The starting design was a nanobody directed at the regulatory protein TetR from Cyanobacteriota.

Target sequence: MSDQRRKEVSQATWQVIIRDGLDRTSLRAIAQELGCTTGVVTHYFRNKEELILFALQQVTEELEQTMRQQATGKEGLEKIHGMLLAFLPLDDHRQNLVRVWVAFLGYAVGRDSLLAEHKHSAKRLHGIIKQELEELEAENMIKKNLDLESEVNSLLAFVNGMSLDCFIQANPLTPPLQEQYLNRYLKSIFLD

Starting nanobody: QVQLVESGGGMVQPGGSLRLSCAASGFTFKDYDMHWVRRAPGKGPEWVSTIFWIAGGTYYADSVKGRFTISRDNAKNTLYLQMNSLKPEDTALYYCAKEGHEPPYGRLVYDYWGQGTQVTVSS

Computed backbone of the complex, before any changes:
């Protein structure tokens, strides 16, 4: 599948998941969204589970790309800050990615193969953030006695939890509040 | 002690411009988010704009977006609000506010406020 076709299929799949939920997502609905026959979609995906795994993989790749873009041209604490902003639903595109992620989590809970894919991606994201914190430690940019493994776990838990809270609160966090909360958390870890 | 001193207010005709300043002392200014908040006659406080301590990100209330610009000079410990295309509804006492603690979901929380500077927009 070409890179352009992958992008078209991933965006169509995301839109169907967001509109209809995962339980009502079908290969036929994806074909309709793409403007093609169901046979074209079944050429790429044998079943709904393959489609759902593809959709999650594309969300993860998009997140990693956004992390790199947000980090470009930045150093030190601002680099970590940019990378963590990529996780937050600060614009319509990121809101859509978080919606797909949340839908996937609900669907994946009893399905070990789906959870294994998410765990693989989570481990890679963890490694990316940890490497950056190790560089800050080497530059004496973070306070003493931090357990970097624990801090990465906490940072990821914070941004994932805040992203979820943006959908389940009666008054969802606005972009300024999301950034305010992240920025205060970073200060508490690194500037104290 | 934290001190915030606003200045630059005054009377101006509709369509005019003003630049507010806030001199900050008693804390490491560059490490904190800063905000402008206003209180119109007979009304409660209204958030106007925020500038973050890291990366200089800015946000504005819909009522002022495109007309107001928040900025900071960390070397001078000073916060600014450039107000253009002023309207009578912008008439208010304008405060600068320092980043707050223990925020509840759904609102910004501020620890300290200045005395305020009056902006009056009238013919």
């Amino acid at each position: 599948m070409s890179d352009q076709r992958r992008k078209e299929v991933s965006q169509a799949t995301w839109q169907v998941i967001i509109r209809d939920g995962l339980d009502r997502t079908s290969l036929r609905a994806i074909a309709q969204e793409l403007g093609c026959t169901t046979g074209v979609v079944t050429h790429y995906f044998r079943n709904k589970e393959e489609l759902i795994l593809f959709a999650l993989q594309q969300v993860t790749e998009e997140l990693e790309q956004t992390m790199r873009q947000q980090a470009t041209g930045k150093e030190g604490l601002e680099k970590i800050h940019g990378m963590l902003l990529a996780f937050l639903p600060l614009d319509d595109h990121r809101q859509n990615l978080v919606r797909v992620w949340v839908a996937f989590l609900g669907y994946a809970v009893g399905r070990d193969s789906l959870l294994a894919e998410h765990k693989h991606s989570a481990k890679r994201l963890h490694g990316i953030i940890k490497q950056e914190l190790e560089e800050l430690e080497a530059e004496n940019m973070i306070k003493k006695n931090l357990d970097l493994e624990s801090e990465v776990n906490s940072l990821l838990a914070f941004v994932n939890g805040m992203s979820l809270d943006c959908f389940i609160q009666a008054n969802p966090l606005t972009p300024p509040l999301q950034e305010q909360y992240l920025n205060r958390y970073l200060k508490s870890i690194f500037l104290d | 002690q934290v001190q915030l001193v606003e200045s630059g207010g005054g009377m101006v005709q509709p369509g005019g411009s003003l630049r507010l300043s806030c001199a900050a002392s008693g804390f490491t200014f560059k490490d904190y988010d800063m905000h402008w908040v206003r209180r119109a006659p007979g009304k409660g406080p209204e958030w106007v704009s925020t500038i973050f301590w890291i990366a200089g990100g800015t946000y504005y209330a819909d009522s002022v977006k495109g007309r107001f610009t928040i900025s900071r000079d960390n070397a001078k410990n000073t916060l600014y609000l450039q107000m253009n295309s002023l309207k009578p509804e912008d008439t208010a006492l304008y405060y600068c506010a320092k980043e707050g603690h223990e925020p509840p979901y759904g609102r910004l929380v501020y620890d300290y406020w200045g005395q305020g500077t009056q902006v009056t927009v009238s013919s």

All structures and binding outcomes here were computed, not measured. Numbering runs sequentially along each chain and follows no antibody scheme.

The nanobody sat mainly on the target's C-terminal helix. From CDR2, Phe52 and Tyr59 covered the start of that helix around Pro176 and Glu179, while Trp53 and Ile54 reached across to Leu77 on another helix. CDR3 lay along target Leu177, Tyr181 and Arg184, and its Glu99 formed a salt bridge with target Lys187.

## Round 1: F52I

Binder Phe52 rested on target Pro176, Glu179 and Gln180. After F52I, the nanobody was predicted to hold the target far more loosely than the starting design did. No reliable pose emerged, suggesting that a smaller, branched side chain could not replace the flat ring.

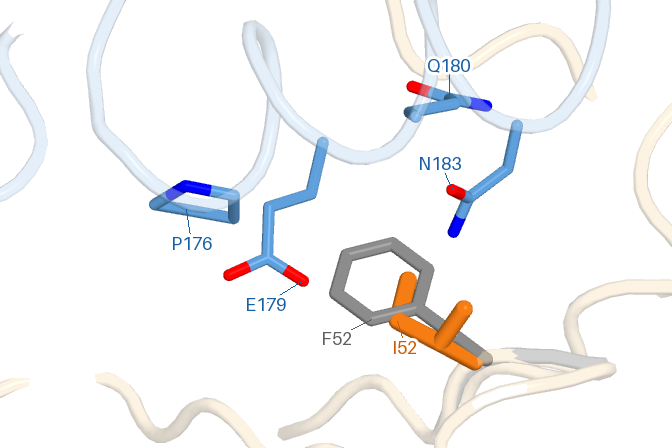
F52I laid onto the earlier pose, with the old side chain gray, the new one orange, and target Pro176, Glu179, Gln180 and Asn183 blue. Dashes in these pictures mark polar contacts in a single prediction; the text goes by what most predictions agree on, which may be fewer bonds.

## Round 2: H101Y

His101 in CDR3 only grazed target Arg184. With H101Y applied, computed binding stayed about level. Tyrosine grazed the same arginine, so the larger ring apparently found nothing more to grip, and binder Trp53 slipped off target Leu77.

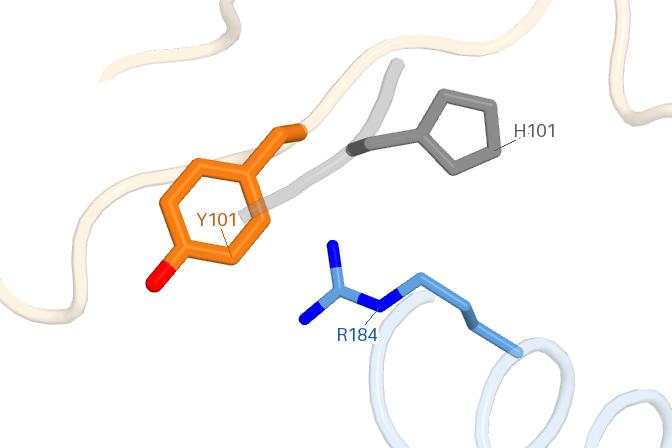
H101Y beside target Arg184.

## Round 3: G57N and H101D

Gly57 in CDR2 had no lasting target contact, and His101 lay at the fringe of target Arg184. Introducing G57N and H101D raised predicted affinity, making this the running best.

Asn57 packed against and hydrogen-bonded to target Glu179, while the Asp101 backbone bonded to Arg184. Binder Ile54 also gained contact with target Leu186, and binder Pro104 with Gln180 and Tyr181. An amide suits a carboxylate partner, and an acid plausibly suits the arginine's surroundings, but neither substitution was tested alone.

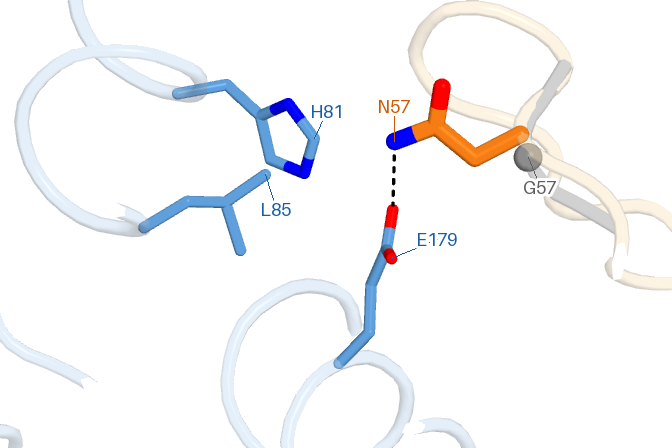
G57N with target His81, Leu85 and Glu179.

## Round 4: P104L

Pro104 in CDR3 lay against target Gln180, Tyr181 and Arg184, its backbone hydrogen-bonded to Tyr181. After P104L, the modelled grip was about as tight as that of the running best. Leucine kept only the backbone bond, but neighbouring Pro103 and Tyr105 gained packing, which may have compensated.

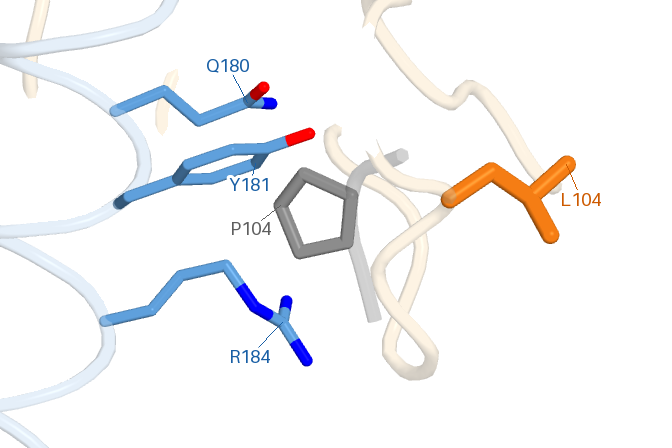
P104L with target Gln180, Tyr181 and Arg184.

## Round 5: D33Y

Asp33 in CDR1 just brushed target Gln180. When D33Y was applied, predicted binding fell sharply. The variant could not be placed with confidence; perhaps there was no room for a bulky ring so close to the helix.

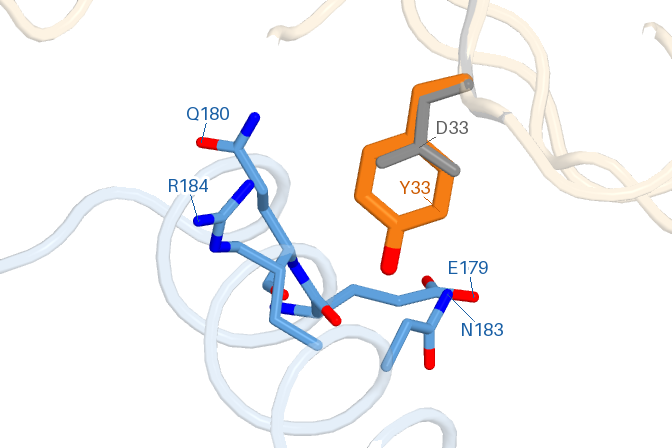
D33Y laid onto the earlier pose, near target Glu179, Gln180, Asn183 and Arg184.

## Round 6: G100D and E102D

Gly100 and Glu102 in CDR3 both hydrogen-bonded to target Arg184 through their backbones. Introducing G100D and E102D lowered computed affinity. Neither aspartate held a stable contact, and binder Asp101 lost its bond to Arg184 too. The loop's shape probably mattered more to this arginine than extra negative charge, though either substitution could have been responsible.

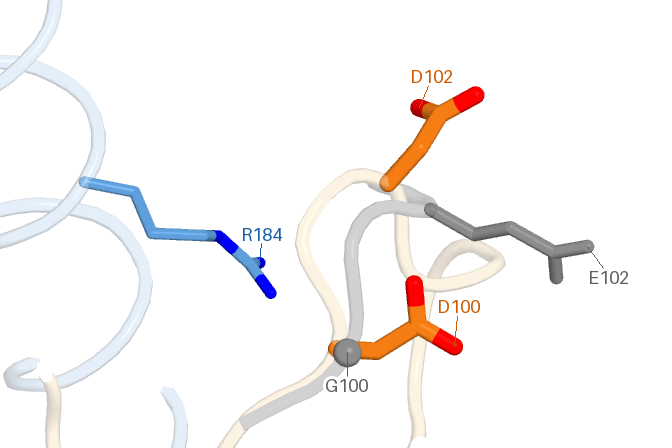
G100D and E102D around target Arg184.

## Round 7: N57S and R107Q

Binder Asn57 packed against and bonded to target Glu179, while Arg107 in CDR3 skimmed Leu177 and Gln180. After N57S and R107Q, the nanobody was expected to hold on more loosely than the running best. Serine kept the hydrogen bond without the packing, and glutamine skimmed the same residues as arginine. Binder Ile54 and Pro104 also lost contacts. Serine's shorter reach is one possible cause, and the lost charge at 107 another.

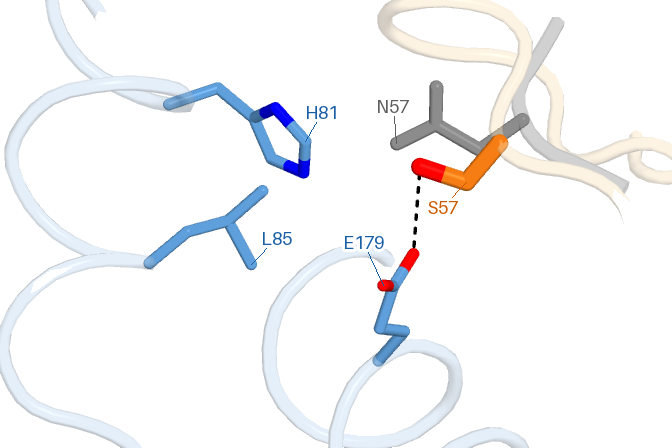
N57S with target His81, Leu85 and Glu179.

## Round 8: P104V

Binder Pro104 still sat against target Gln180, Tyr181 and Arg184. With P104V applied, predicted binding went up, and the substitution joined the running best. Valine made only glancing contact with Tyr181, so the contacts did not explain the gain. Its compact, β-branched shape may have suited the loop better than proline or leucine.

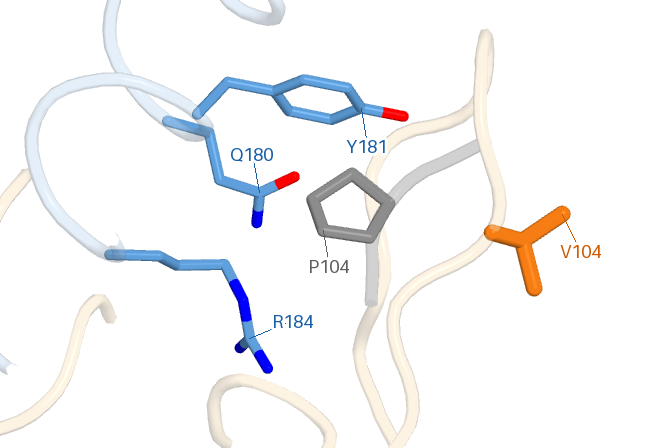
P104V with target Gln180, Tyr181 and Arg184.

## Round 9: F52N and L108W

Binder Phe52 covered target Pro176, Glu179 and Gln180, and Leu108 in CDR3 covered Pro176, Leu177 and Gln180. Introducing F52N and L108W reduced modelled affinity. Tryptophan kept leucine's partners, whereas asparagine retained only Glu179. The missing ring at 52 was the likelier cause, though it was not isolated here.

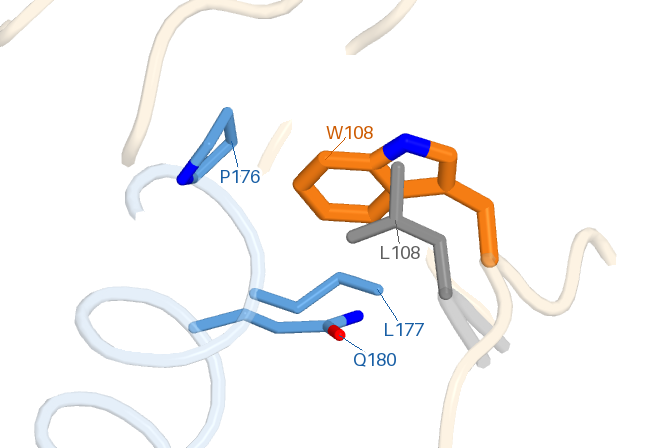
L108W with target Pro176, Leu177 and Gln180.

## Round 10: F52K and Y105D

Binder Phe52 lay on the start of the C-terminal helix, and Tyr105 in CDR3 on target Gln169, Leu173 and Tyr181. After F52K and Y105D, the predicted hold was far looser than that of the running best, and no dependable pose remained. Trading both rings for charged groups probably removed packing and made burial costly.

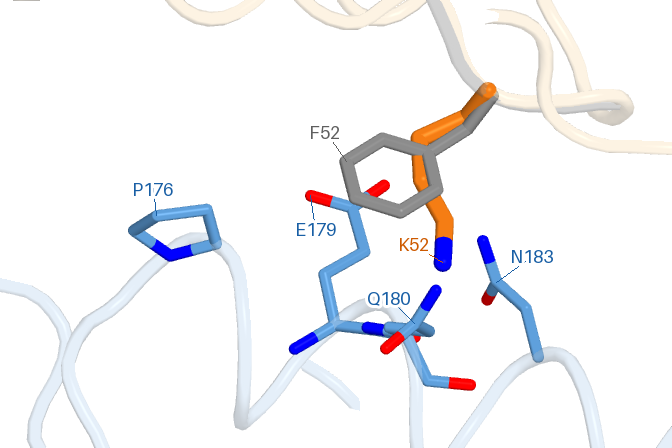
F52K laid onto the earlier pose, near target Pro176, Glu179, Gln180 and Asn183.

## Round 11: Y105N and R107K

Binder Tyr105 met target Gln169, Leu173 and Tyr181, while Arg107 lightly touched Leu177 and Gln180. When Y105N and R107K were applied, computed binding went down. Neither replacement engaged the target consistently, and binder Trp53 and Ile54 lost Leu77 and Leu186, respectively. Smaller side chains in CDR3 may have loosened the fit as far away as CDR2.

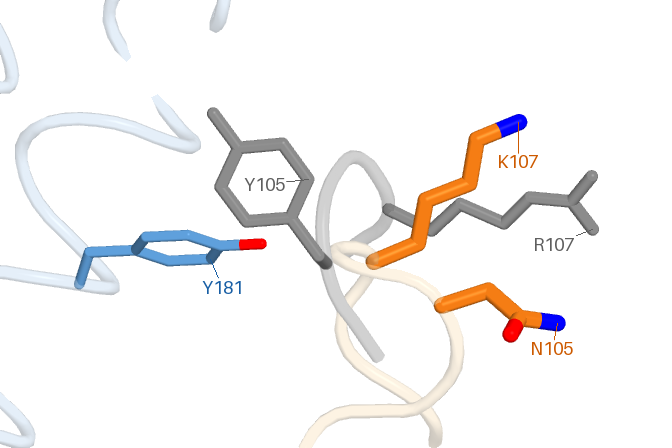
Y105N and R107K near target Tyr181, with the old binder laid onto the new pose.

## Round 12: Y32I and F52V

Tyr32 in CDR1 scarcely reached target Lys187, while binder Phe52 pressed on Pro176, Glu179 and Gln180. Introducing Y32I and F52V greatly lowered predicted affinity. Ile32 made no stable contact and Val52 kept only Glu179. Binder Trp53 and Ile54 shed hydrophobic contacts, although Trp47 and Glu99 gained some packing. The result fitted a need for the ring at 52, without clearing Y32I.

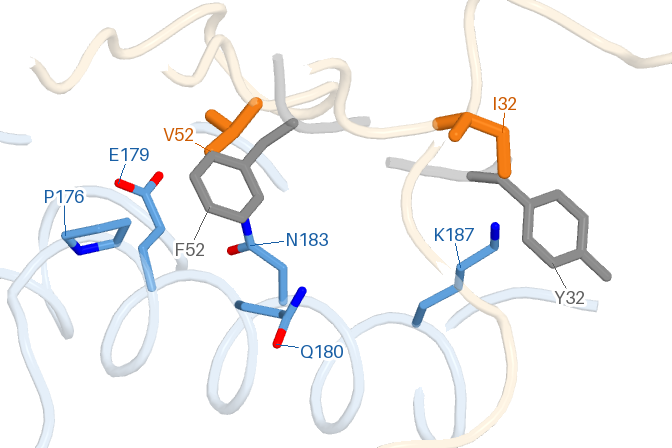
F52V and Y32I with target Pro176, Glu179, Gln180, Asn183 and Lys187.

## Round 13: W53Y and Y59M

Binder Trp53 spanned target Leu77, Asn183, Lys187 and Leu191. Tyr59 rested on target Pro175, Pro176 and Glu179, hydrogen-bonding to the glutamate. After W53Y and Y59M, the modelled grip was much weaker than that of the running best, and the pose was uncertain. Tyrosine may have been too small at 53, and methionine lacked the ring and hydroxyl used at 59; either could have dominated.

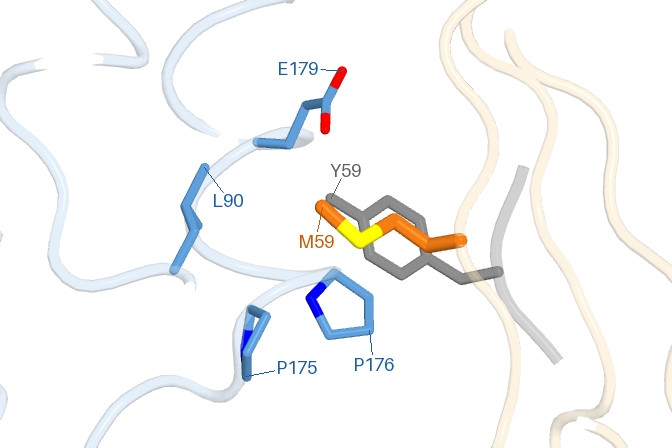
Y59M with target Leu90, Pro175, Pro176 and Glu179.

## Round 14: P103Y

Pro103 in CDR3 leaned on target Arg184. With P103Y applied, expected binding stayed roughly flat. The ring added packing on target Tyr181, perhaps offset by binder Glu99 losing its salt bridge to Arg184 and Ile54 leaving Leu186.

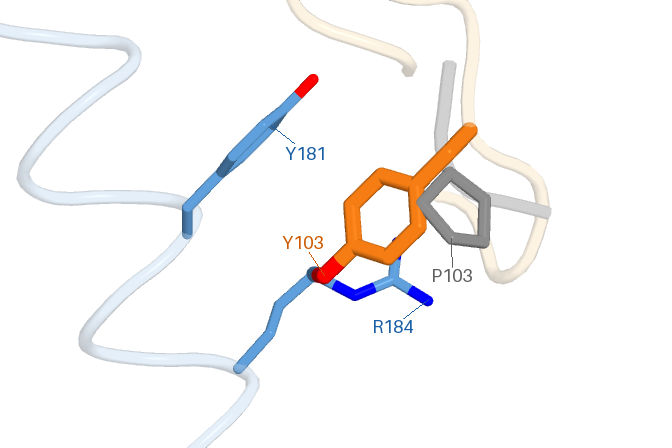
P103Y with target Tyr181 and Arg184.

## Round 15: G106I

The backbone of Gly106 in CDR3 hydrogen-bonded to target Tyr181. Introducing G106I lowered predicted affinity. The bond survived, but binder Ile54 lost touch with target Leu186. The local contacts gave no clear reason; the loop may have needed glycine's flexibility or small size.

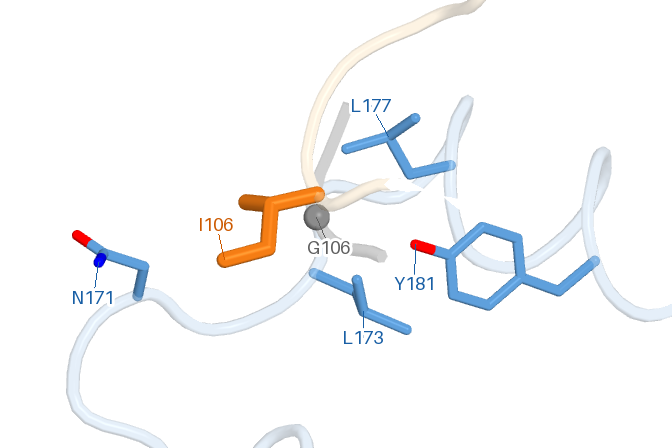
G106I with target Asn171, Leu173, Leu177 and Tyr181.

## Round 16: V109S

Val109 in CDR3 bonded to target Gln180 through its backbone. After V109S, the nanobody was predicted to hold on more tightly, and this variant became the running best. Serine made the same bond, leaving the gain unexplained by contacts. A small polar side chain may have sat more comfortably in these polar surroundings.

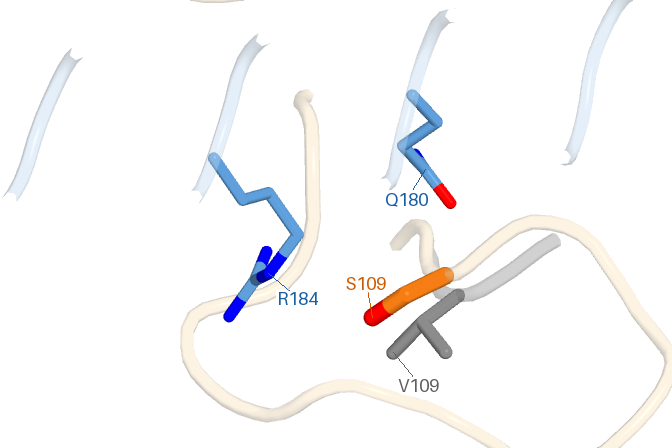
V109S with target Gln180 and Arg184.

## Round 17: Y105H

Binder Tyr105 now rested on Asn171, in a target loop. When Y105H was applied, computed binding changed little. Histidine had no persistent contact, and binder Val104 lost its backbone bond to target Tyr181, suggesting that these contacts contributed little in this design.

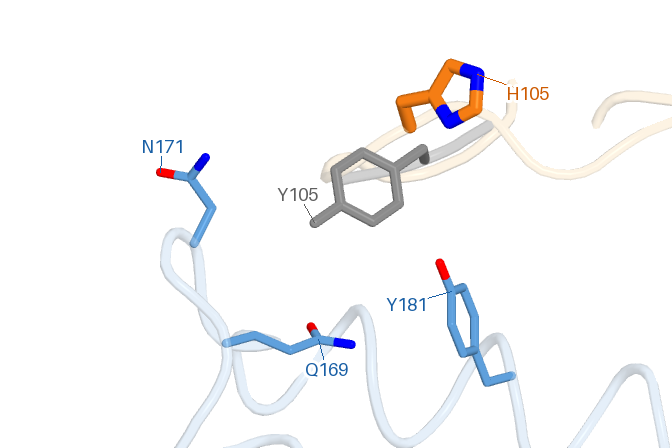
Y105H with target Gln169, Asn171 and Tyr181.

## Round 18: P103L

Binder Pro103 still lay against target Arg184. Introducing P103L left predicted affinity about the same. Leucine added packing on target Tyr181, and binder Trp53 gained a hydrogen bond to the Asn183 backbone. However, binder Glu99 lost its bridge to Arg184 and Val104 its bond to Tyr181. As with tyrosine here, gains and losses seemed to cancel.

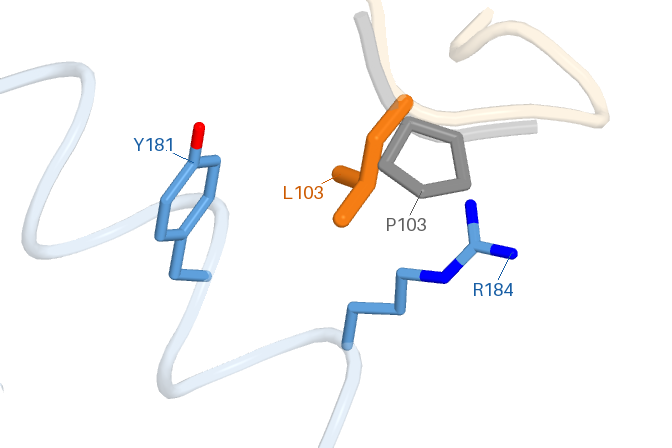
P103L with target Tyr181 and Arg184.

## What the predictions favored

The best design carried G57N, H101D, P104V and V109S. Its predicted binding was far better than that of the starting design, with moderate confidence in the modelled interface.

Final nanobody: QVQLVESGGGMVQPGGSLRLSCAASGFTFKDYDMHWVRRAPGKGPEWVSTIFWIAGNTYYADSVKGRFTISRDNAKNTLYLQMNSLKPEDTALYYCAKEGDEPVYGRLSYDYWGQGTQVTVSS

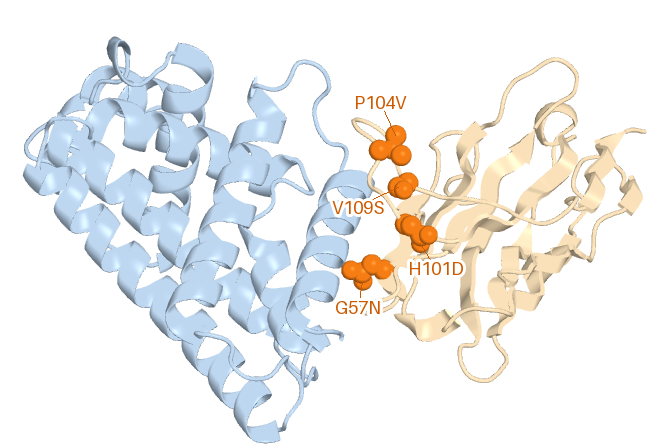
The final complex, with the target pale blue, the binder pale orange and the side chains that differ from the start as orange spheres.

The predictions favored a largely aromatic CDR2 face, with Phe52 and Tyr59 over target Pro176 and Glu179, and Trp53 and Ile54 against the leucine-rich patch around target Leu77. Hydrogen-bond donors at binder positions 57 and 59 suited Glu179. In CDR3, they favored an acidic Glu99 facing target Arg184 and Lys187, a hydrophobic Leu108 over target Leu177, and a backbone able to bond to Gln180, Tyr181 and Arg184. Small residues accompanied that backbone fit: Gly100, Asp101, Val104, Gly106 and Ser109.

Binder position 103 tolerated larger side chains and 105 tolerated histidine, without predicted benefit. The clearest thing to avoid was replacing Phe52, since every variant lacking it was predicted to bind less well. The predictions also disfavored bulk at 33 or 106, and the paired substitutions tried at 53 and 59, 100 and 102, 57 and 107, and 105 and 107.